A binder at this site has to cover exposed nonpolar and aromatic side chains while accommodating the charged and polar groups among them. Burying the first kind is generally favorable, but burying the second without a partner is costly. The target is a mitogen-activated protein kinase kinase kinase from Pentapetalae, possibly just one domain of it. Every structure and outcome here comes from computational prediction, and no binding was measured.

Target: MNIWQSDRRRHVIANWEKGRLLGRGSFGSVYEGYAAGGFFFAVKEVQLLDQGNQEIQTKQCIYQIEQEIALLSQFNHPNIVQYYGTDKDEAKLYIFLELVSSGSLAEIYSRYHLKDSQVAAYTRQILHGLKYLHEHNVIHRDIKCANILVNVGGTVRLADFGLAKVTEFNNLIKSCKGTPCWMAPEVVNPKRRGGYGLPADIWSLGCTVLEMLIRRRPYSHLEPAQVLYRIGIGEPPPVPDFLSGLSQDFILKCLQVNPDDRPTAAELLDHPFLRRSSHA

Starting binder, 66 residues: MLNFSKEDQEEFKREMRELFRHLLENEPEYIEPFLDWLRGFGDYVDGINELVEELEEEDREYRRRR

Folding the sequences together gives this model.
């Protein structure tokens, strides 16, 4: 019996209050939440899609999101942000999440130059979280430094996994205005009809390691629309020659255009870039 | 696939025209790969084939003047 799973399933959030704004993302605003029983959590607000569509279509969309979150709330791992459930009112869907207070890897690399050993330590933890998700057939779909949270103790947690599923292609079209920089070629290739798998996360993981090392988004020399077509035709982001040979090799193995050529998360955990430094 | 509004589709086509003209002037080696990729949106965006044909003619006219 796993006592962790028992404790997670007892987190039913009722009689809660919305607190301060924590941030804004592509899927809505994130607030601090405070619940009966005295604990704090994060609340993501999603505007309900009622644009003159038939009521049945609107209810079906909301139901699909609720079912996805219910499924995701069953997963528990030290390197993922836990989903607690949902609530809704006439205007909004609320998604309840574990509160992680320290900030993202994007904020960290903006303030600090990370050594290879530090990038490797973070990447190892990302891969443990990703391996867990992939073993449960969960595609994250949005791996990037901004979605990787770090707590005070240095533990990495993957955030926002699974949320992009419903509006994936609409997000792609709007990404001409956004930053599609971590998307795999098969994600932006219309001939694939959005049918990508677990290897798409491995491409995004490679982009994320690159991001930490160069301290900028992949394709930082290009406008978002240019990024979209470059990825779509199979051109990976540049990997600078000044990076160490091991980091370059790691990244390039992830950035293979053919998803079948990319290693799994488990295989990447054995890559020499991630080996802890030997002390002679 | 999710439905695109007509407004989103027209904005996408405008962005693709602007991008094409950038490629024509600055990175002409990307013209053929770009148009091939753009054709793939035919099932999602109305008028993509017409757009590609328009851009192919614009490319031919540009090259004739050069």
């Amino acid at each position: 019996m796993n006592i962790w799973q028992s404790d997670r399933r007892r987190h039913v959030i009722a009689n809660w209050e919305k607190g301060r704004l924590l941030g804004r993302g592509s899927f809505g605003s994130v607030y601090e939440g405070y619940a009966a029983g005295g604990f704090f959590f994060a609340v993501k607000e999603v505007q309900l899609l009622d644009q003159g569509n038939q009521e049945i279509q609107t209810k079906q969309c909301i139901y699909q999101i609720e079912q996805e979150i219910a499924l995701l709330s069953q997963f528990n791992h030290p390197n993922i942000v836990q989903y607690y459930g949902t609530d809704k009112d006439e205007a909004k869907l609320y998604i309840f999440l574990e509160l992680v207070s320290s900030g993202s890897l994007a904020e960290i690399y903006s303030r600090y130059h990370l050594k290879d050993s530090q990038v490797a330590a973070y990447t190892r933890q990302i891969l443990h979280g990703l391996k867990y998700l992939h073993e449960h057939n969960v595609i994250h779909r949005d791996i990037k430094c901004a979605n990787i949270l770090v707590n005070v103790g240095g533990t990495v947690r993957l955030a926002d996994f699974g949320l992009a599923k419903v509006t994936e292609f609409n997000n792609l079209i709007k990404s001409c205005k956004g930053t599609p920089c971590w998307m795999a070629p098969e994600v932006v290739n219309p001939k694939r009809r959005g049918g990508y798998g677990l290897p798409a996360d491995i491409w995004s993981l490679g982009c994320t390691v690159l991001e930490m090392l160069i301290r900028r988004r992949p394709y930082s020399h290009l406008e978002p629309a240019q990024v979209l077509y470059r990825i779509g035709i199979g051109e990976p982001p540049p990997v600078p020659d000044f990076l160490s040979g091991l980091s370059q090799d790691f990244i390039l193995k992830c950035l293979q255009v053919n998803p079948d050529d990319r290693p799994t998360a488990a295989e990447l955990l054995d890559h020499p870039f991630l080996r802890r430094s030997s002390h002679a | 696939m999710l439905n695109f509004s007509k407004e989103d589709q027209e904005e996408f086509k405008r962005e693709m025209r602007e991008l094409f003209r950038h490629l024509l002037e600055n990175e002409p080696e990307y013209i053929e790969p770009f148009l091939d990729w753009l054709r793939g949106f035919g099932d999602y965006v109305d008028g993509i084939n017409e757009l590609v044909e328009e851009l192919e003619e614009e490319d031919r006219e540009y090259r004739r003047r050069r």

The binder approaches the target with two helices and their neighboring loops. Each round makes swaps in the working design, the best binder so far, and is judged against it.

Round 1 makes E15->D and L23->R, both in helix 1, and the variant scores far below the starting design. E15 only grazed the target, while L23 lay against target Y229. Arginine there would bring positive charge toward target R230, a possible cost, but the variant has no reliable pose in which to check. Both swaps are dropped.

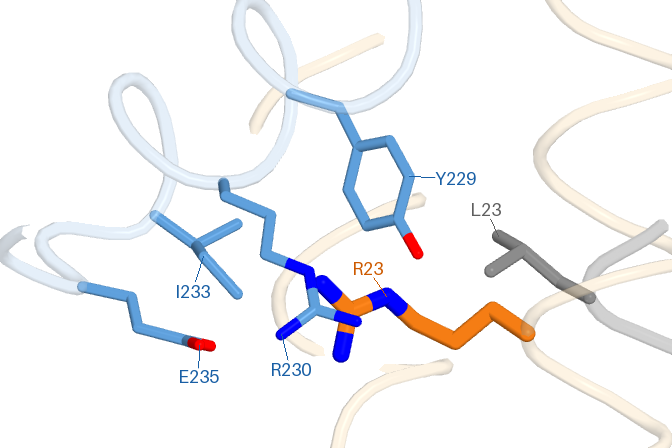
L23->R near target Y229, R230, I233 and E235, with the old side chain gray, the new one orange and target residues blue. Here and below, any dashes link polar atoms that lie close in one sampled model; some don't hold up in repeat predictions, and the text doesn't count them.

Round 2 pairs N3->Y in the N-terminal loop with F12->R in helix 1, and is predicted to bind far worse. N3 had no lasting contact, whereas F12 rested on target C176. Trading that nonpolar contact for a charge is the likelier problem, though no dependable pose emerges. Neither swap stays.

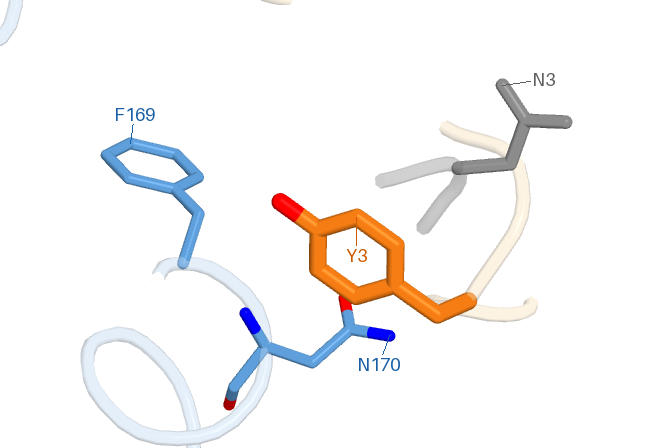
N3->Y near target F169 and N170, with the variant laid onto the earlier pose.

With F4->A in the N-terminal loop and W37->F in helix 2, round 3 is expected to give a stronger binder. A4 keeps target I173 but releases F169 and N170. F37 gives up tryptophan's hydrogen bond to the backbone of target V188, retains L228, Y229 and G232, and adds N189. Binder L19 and V45 also gain contacts, so the smaller side chains may let the helices settle better. Both swaps enter the working design.

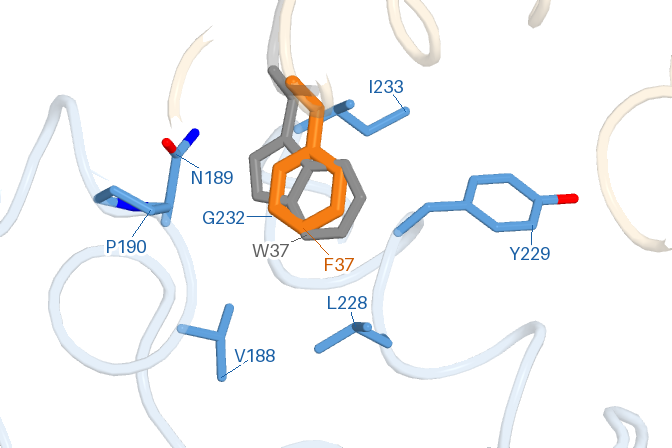
W37->F among target V188, N189, P190, L228, Y229 and G232.

Round 4 tries L2->F near the N-terminus and E27->K in the loop between the helices, and scores far below the working design. L2 had only brushed the target, but E27 formed a salt bridge with target R230, which lysine would plausibly repel. No trustworthy pose results, and the pair is discarded.

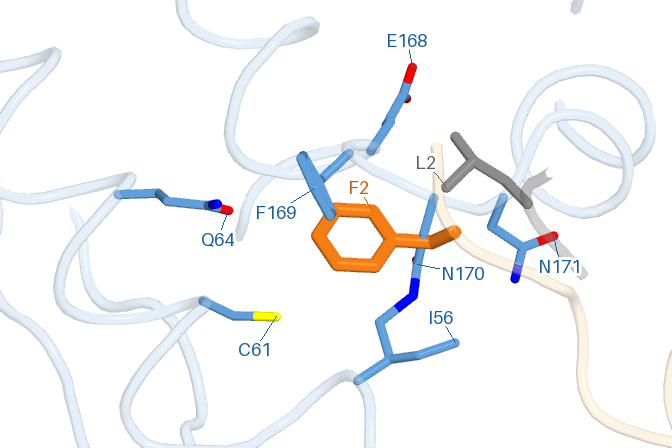
L2->F near target C61, F169, N170 and N171, with the variant laid onto the earlier pose.

The loop swaps S5->W and E27->Q, in round 5, are predicted to bind far worse. S5 had no steady partner, and neutral glutamine cannot replace the salt bridge to target R230. Again the pose is uncertain, and neither swap is kept. Rounds 4 and 5 suggest that position 27 needs an acid, although each also adds an N-terminal aromatic.

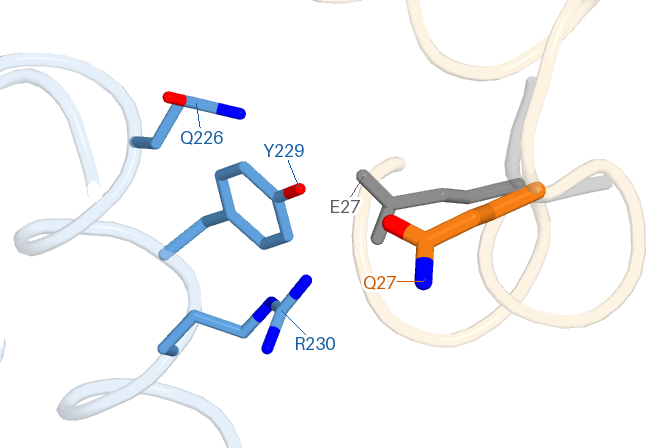
E27->Q near target Q226, Y229 and R230, with the variant laid onto the earlier pose.

Round 6 changes helix 1 with E11->A and E15->Q, and scores about level. Alanine loses the salt bridge to target K177, while Q15 now lies against target C176 and hydrogen-bonds to its backbone. The changes may offset each other, or both may matter little. The working design stands.

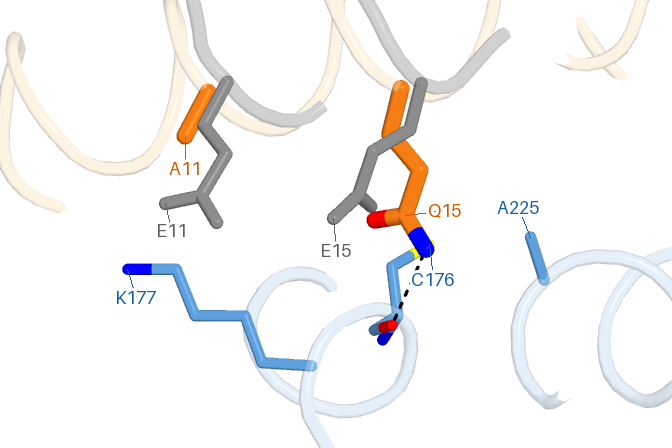
E11->A and E15->Q beside target C176, K177 and A225.

For round 7, Y30->H and R39->E in helix 2 are expected to make a far stronger binder. Y30 spread across target Y229, R230 and I233 and hydrogen-bonded to E235. H30 concentrates on Y229, through packing and hydrogen bonding, while binder L23 loses touch with that ring. R39 hardly met target K191, but E39 forms a salt bridge with it, replacing like charges with opposite ones. Either swap could drive the gain, and both carry forward.

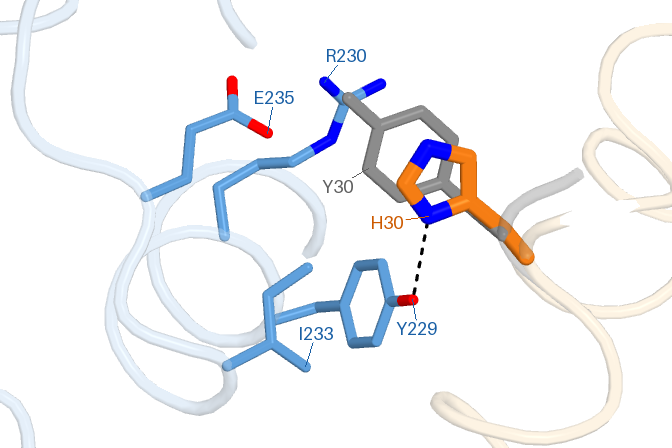
Y30->H beside target Y229, R230, I233 and E235.

Round 8 combines E11->D in helix 1 with F41->M in helix 2, and is predicted to bind worse. D11 preserves the salt bridge to target K177. Flexible M41 touches target L172 in place of the ring's partners, I173 and P190, and binder D36 and E39 lose their bridges to target K191. The ring may help hold this helix in position, and the pair is left behind.

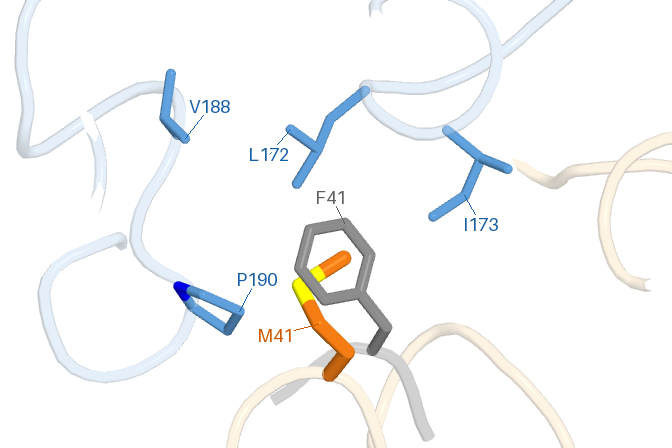
F41->M among target L172, I173, V188 and P190.

In round 9, H30->R and F41->D, both in helix 2, score far below the working design. R30 keeps target Y229 and gains a salt bridge to E235, but sits near the like-charged R230. D41 scarcely reaches target L172 and P190, and binder D36 lets go of target K191. A short acid probably suits this nonpolar patch poorly. Both swaps are set aside.

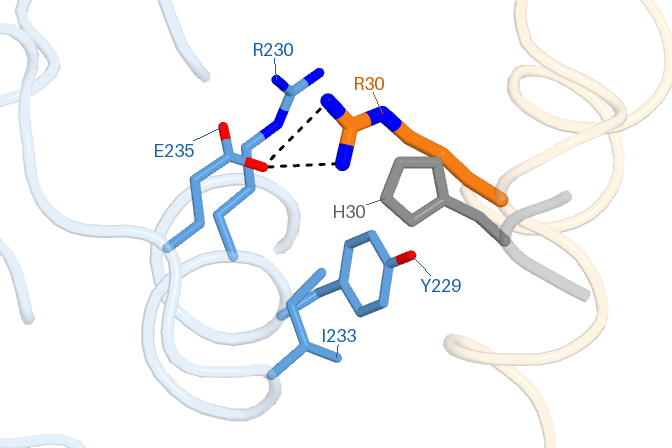
H30->R beside target Y229, R230, I233 and E235.

Round 10 brings E18->K in helix 1 and F41->Y in helix 2, and is predicted to bind better. Position 18 has no steady contact before or after. Y41 retains target I173 and P190, adds L172 and hydrogen-bonds to the backbone of V188. A ring with a polar tip is the likelier source of the gain, though it is not tested alone. Both join the working design.

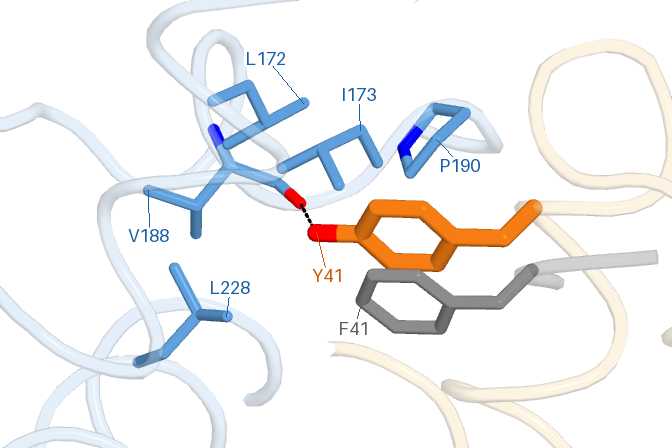
F41->Y among target L172, I173, V188, P190 and L228.

The helix 1 swaps D8->E and E11->G leave the score essentially unchanged in round 11. E8 packs and pairs with target K174 just as aspartate did, while G11 abandons target K177. Together with round 6, this suggests that position 11 contributes little. Neither swap is adopted.

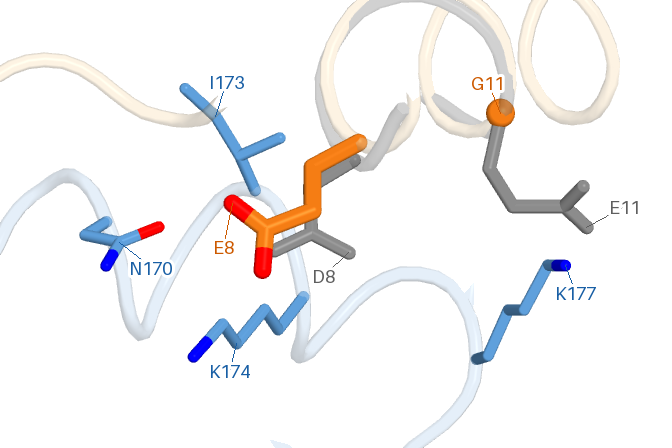
D8->E and E11->G near target N170, I173, K174 and K177.

Round 12, with A4->L in the N-terminal loop and F37->W in helix 2, is expected to yield a far weaker binder. L4 keeps target I173 but loses N170. W37 trades target N189 for I233, and target K191 loses its backbone hydrogen bond with binder D36 and its bridge to E39. The bigger ring may displace helix 2. The working design keeps A4 and F37.

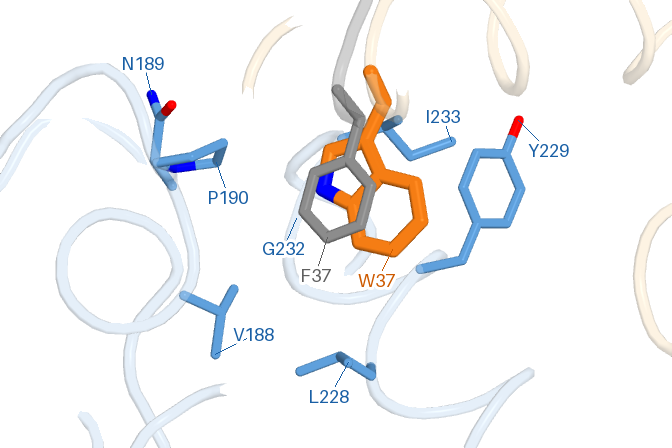
F37->W among target V188, N189, P190, L228, Y229, G232 and I233.

Round 13 joins F37->W to Y44->K, in the loop after helix 2, and scores below the working design. W37 exchanges target N189 for P190. K44 leaves target F169, touching L172 and hydrogen-bonding to the backbone of P190. The same links to K191 vanish as in round 12, which points toward tryptophan's bulk without isolating it. Both swaps are rejected.

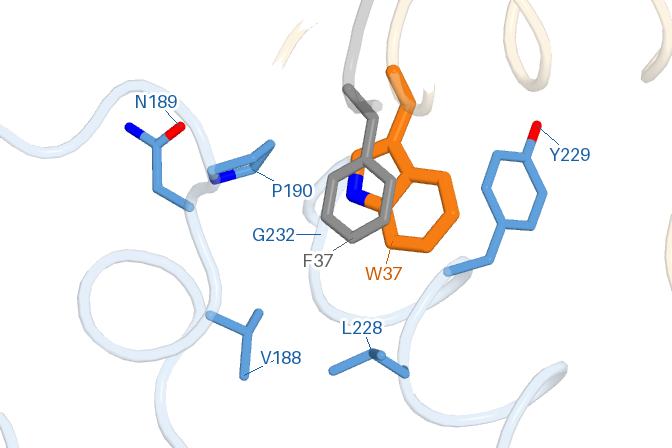
F37->W among target V188, N189, P190, L228, Y229 and G232.

With D36->Y and Y41->R in helix 2, round 14 is predicted to bind far worse. Y36 lies against target R192 instead of pairing with K191, and binder E39 loses its bridge too. R41 still hydrogen-bonds to the backbone of target V188 but no longer packs on L172, I173 or P190, so that bond alone seems insufficient. Neither swap carries forward.

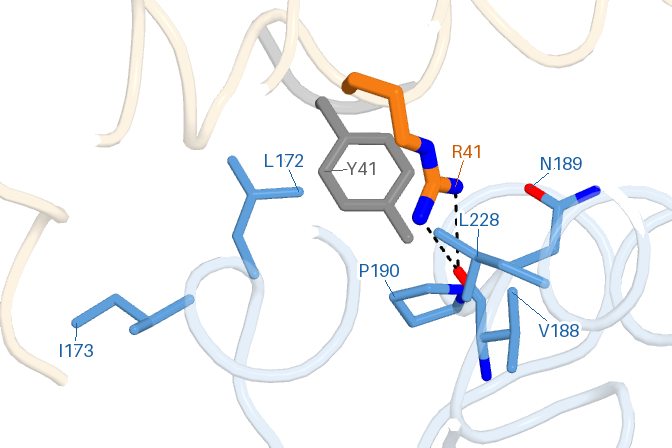
Y41->R among target L172, I173, V188, N189, P190 and L228.

Round 15 makes F12->Y in helix 1 and V45->L in the loop after helix 2, and the variant is expected to be a weaker binder. Y12 still meets target I173 and C176, and L45 still meets I173, so the contacts do not explain the decline. The working design is unchanged.

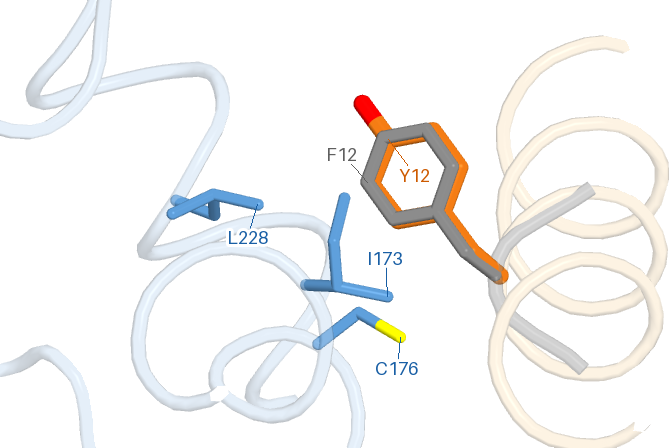
F12->Y beside target I173, C176 and L228.

The best design is the one from round 10, carrying F4->A, E18->K, Y30->H, W37->F, R39->E and F41->Y. It scores far above the start, and its interface is predicted with confidence.

Final binder: MLNASKEDQEEFKREMRKLFRHLLENEPEHIEPFLDFLEGYGDYVDGINELVEELEEEDREYRRRR

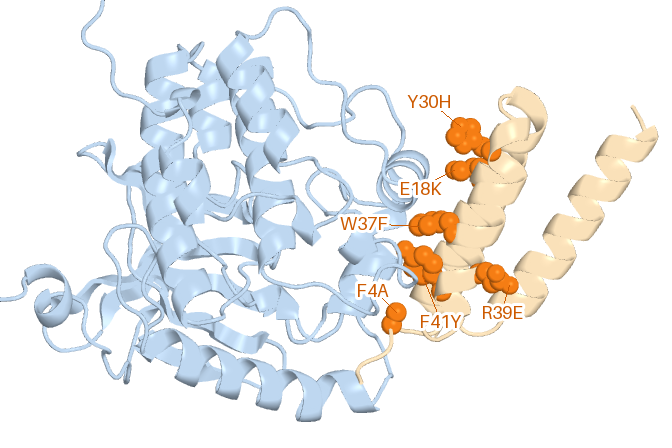
The final complex, target pale blue and binder pale orange, with side chains that differ from the start shown as orange spheres.

The predictions favor an aromatic core on helix 2. Binder position 37 does best as phenylalanine, against target N189, L228, Y229 and G232. Position 41 does best as tyrosine, covering target L172, I173 and P190 while hydrogen-bonding to the V188 backbone. Histidine suits position 30 at target Y229, phenylalanine suits position 12 at target I173 and C176, and alanine is enough at position 4.

Around that core, the favored designs put acids opposite the target's positive charges: D36 and E39 at K191, E27 at R230, and aspartate or glutamate at position 8 facing K174. Position 11 appears tolerant. Because the swaps come in pairs, these preferences remain inferences, but the models argue against tryptophan at 37, a nonaromatic residue at 41, charge on the nonpolar contacts at 12 and 23, and a positive side chain facing target R230.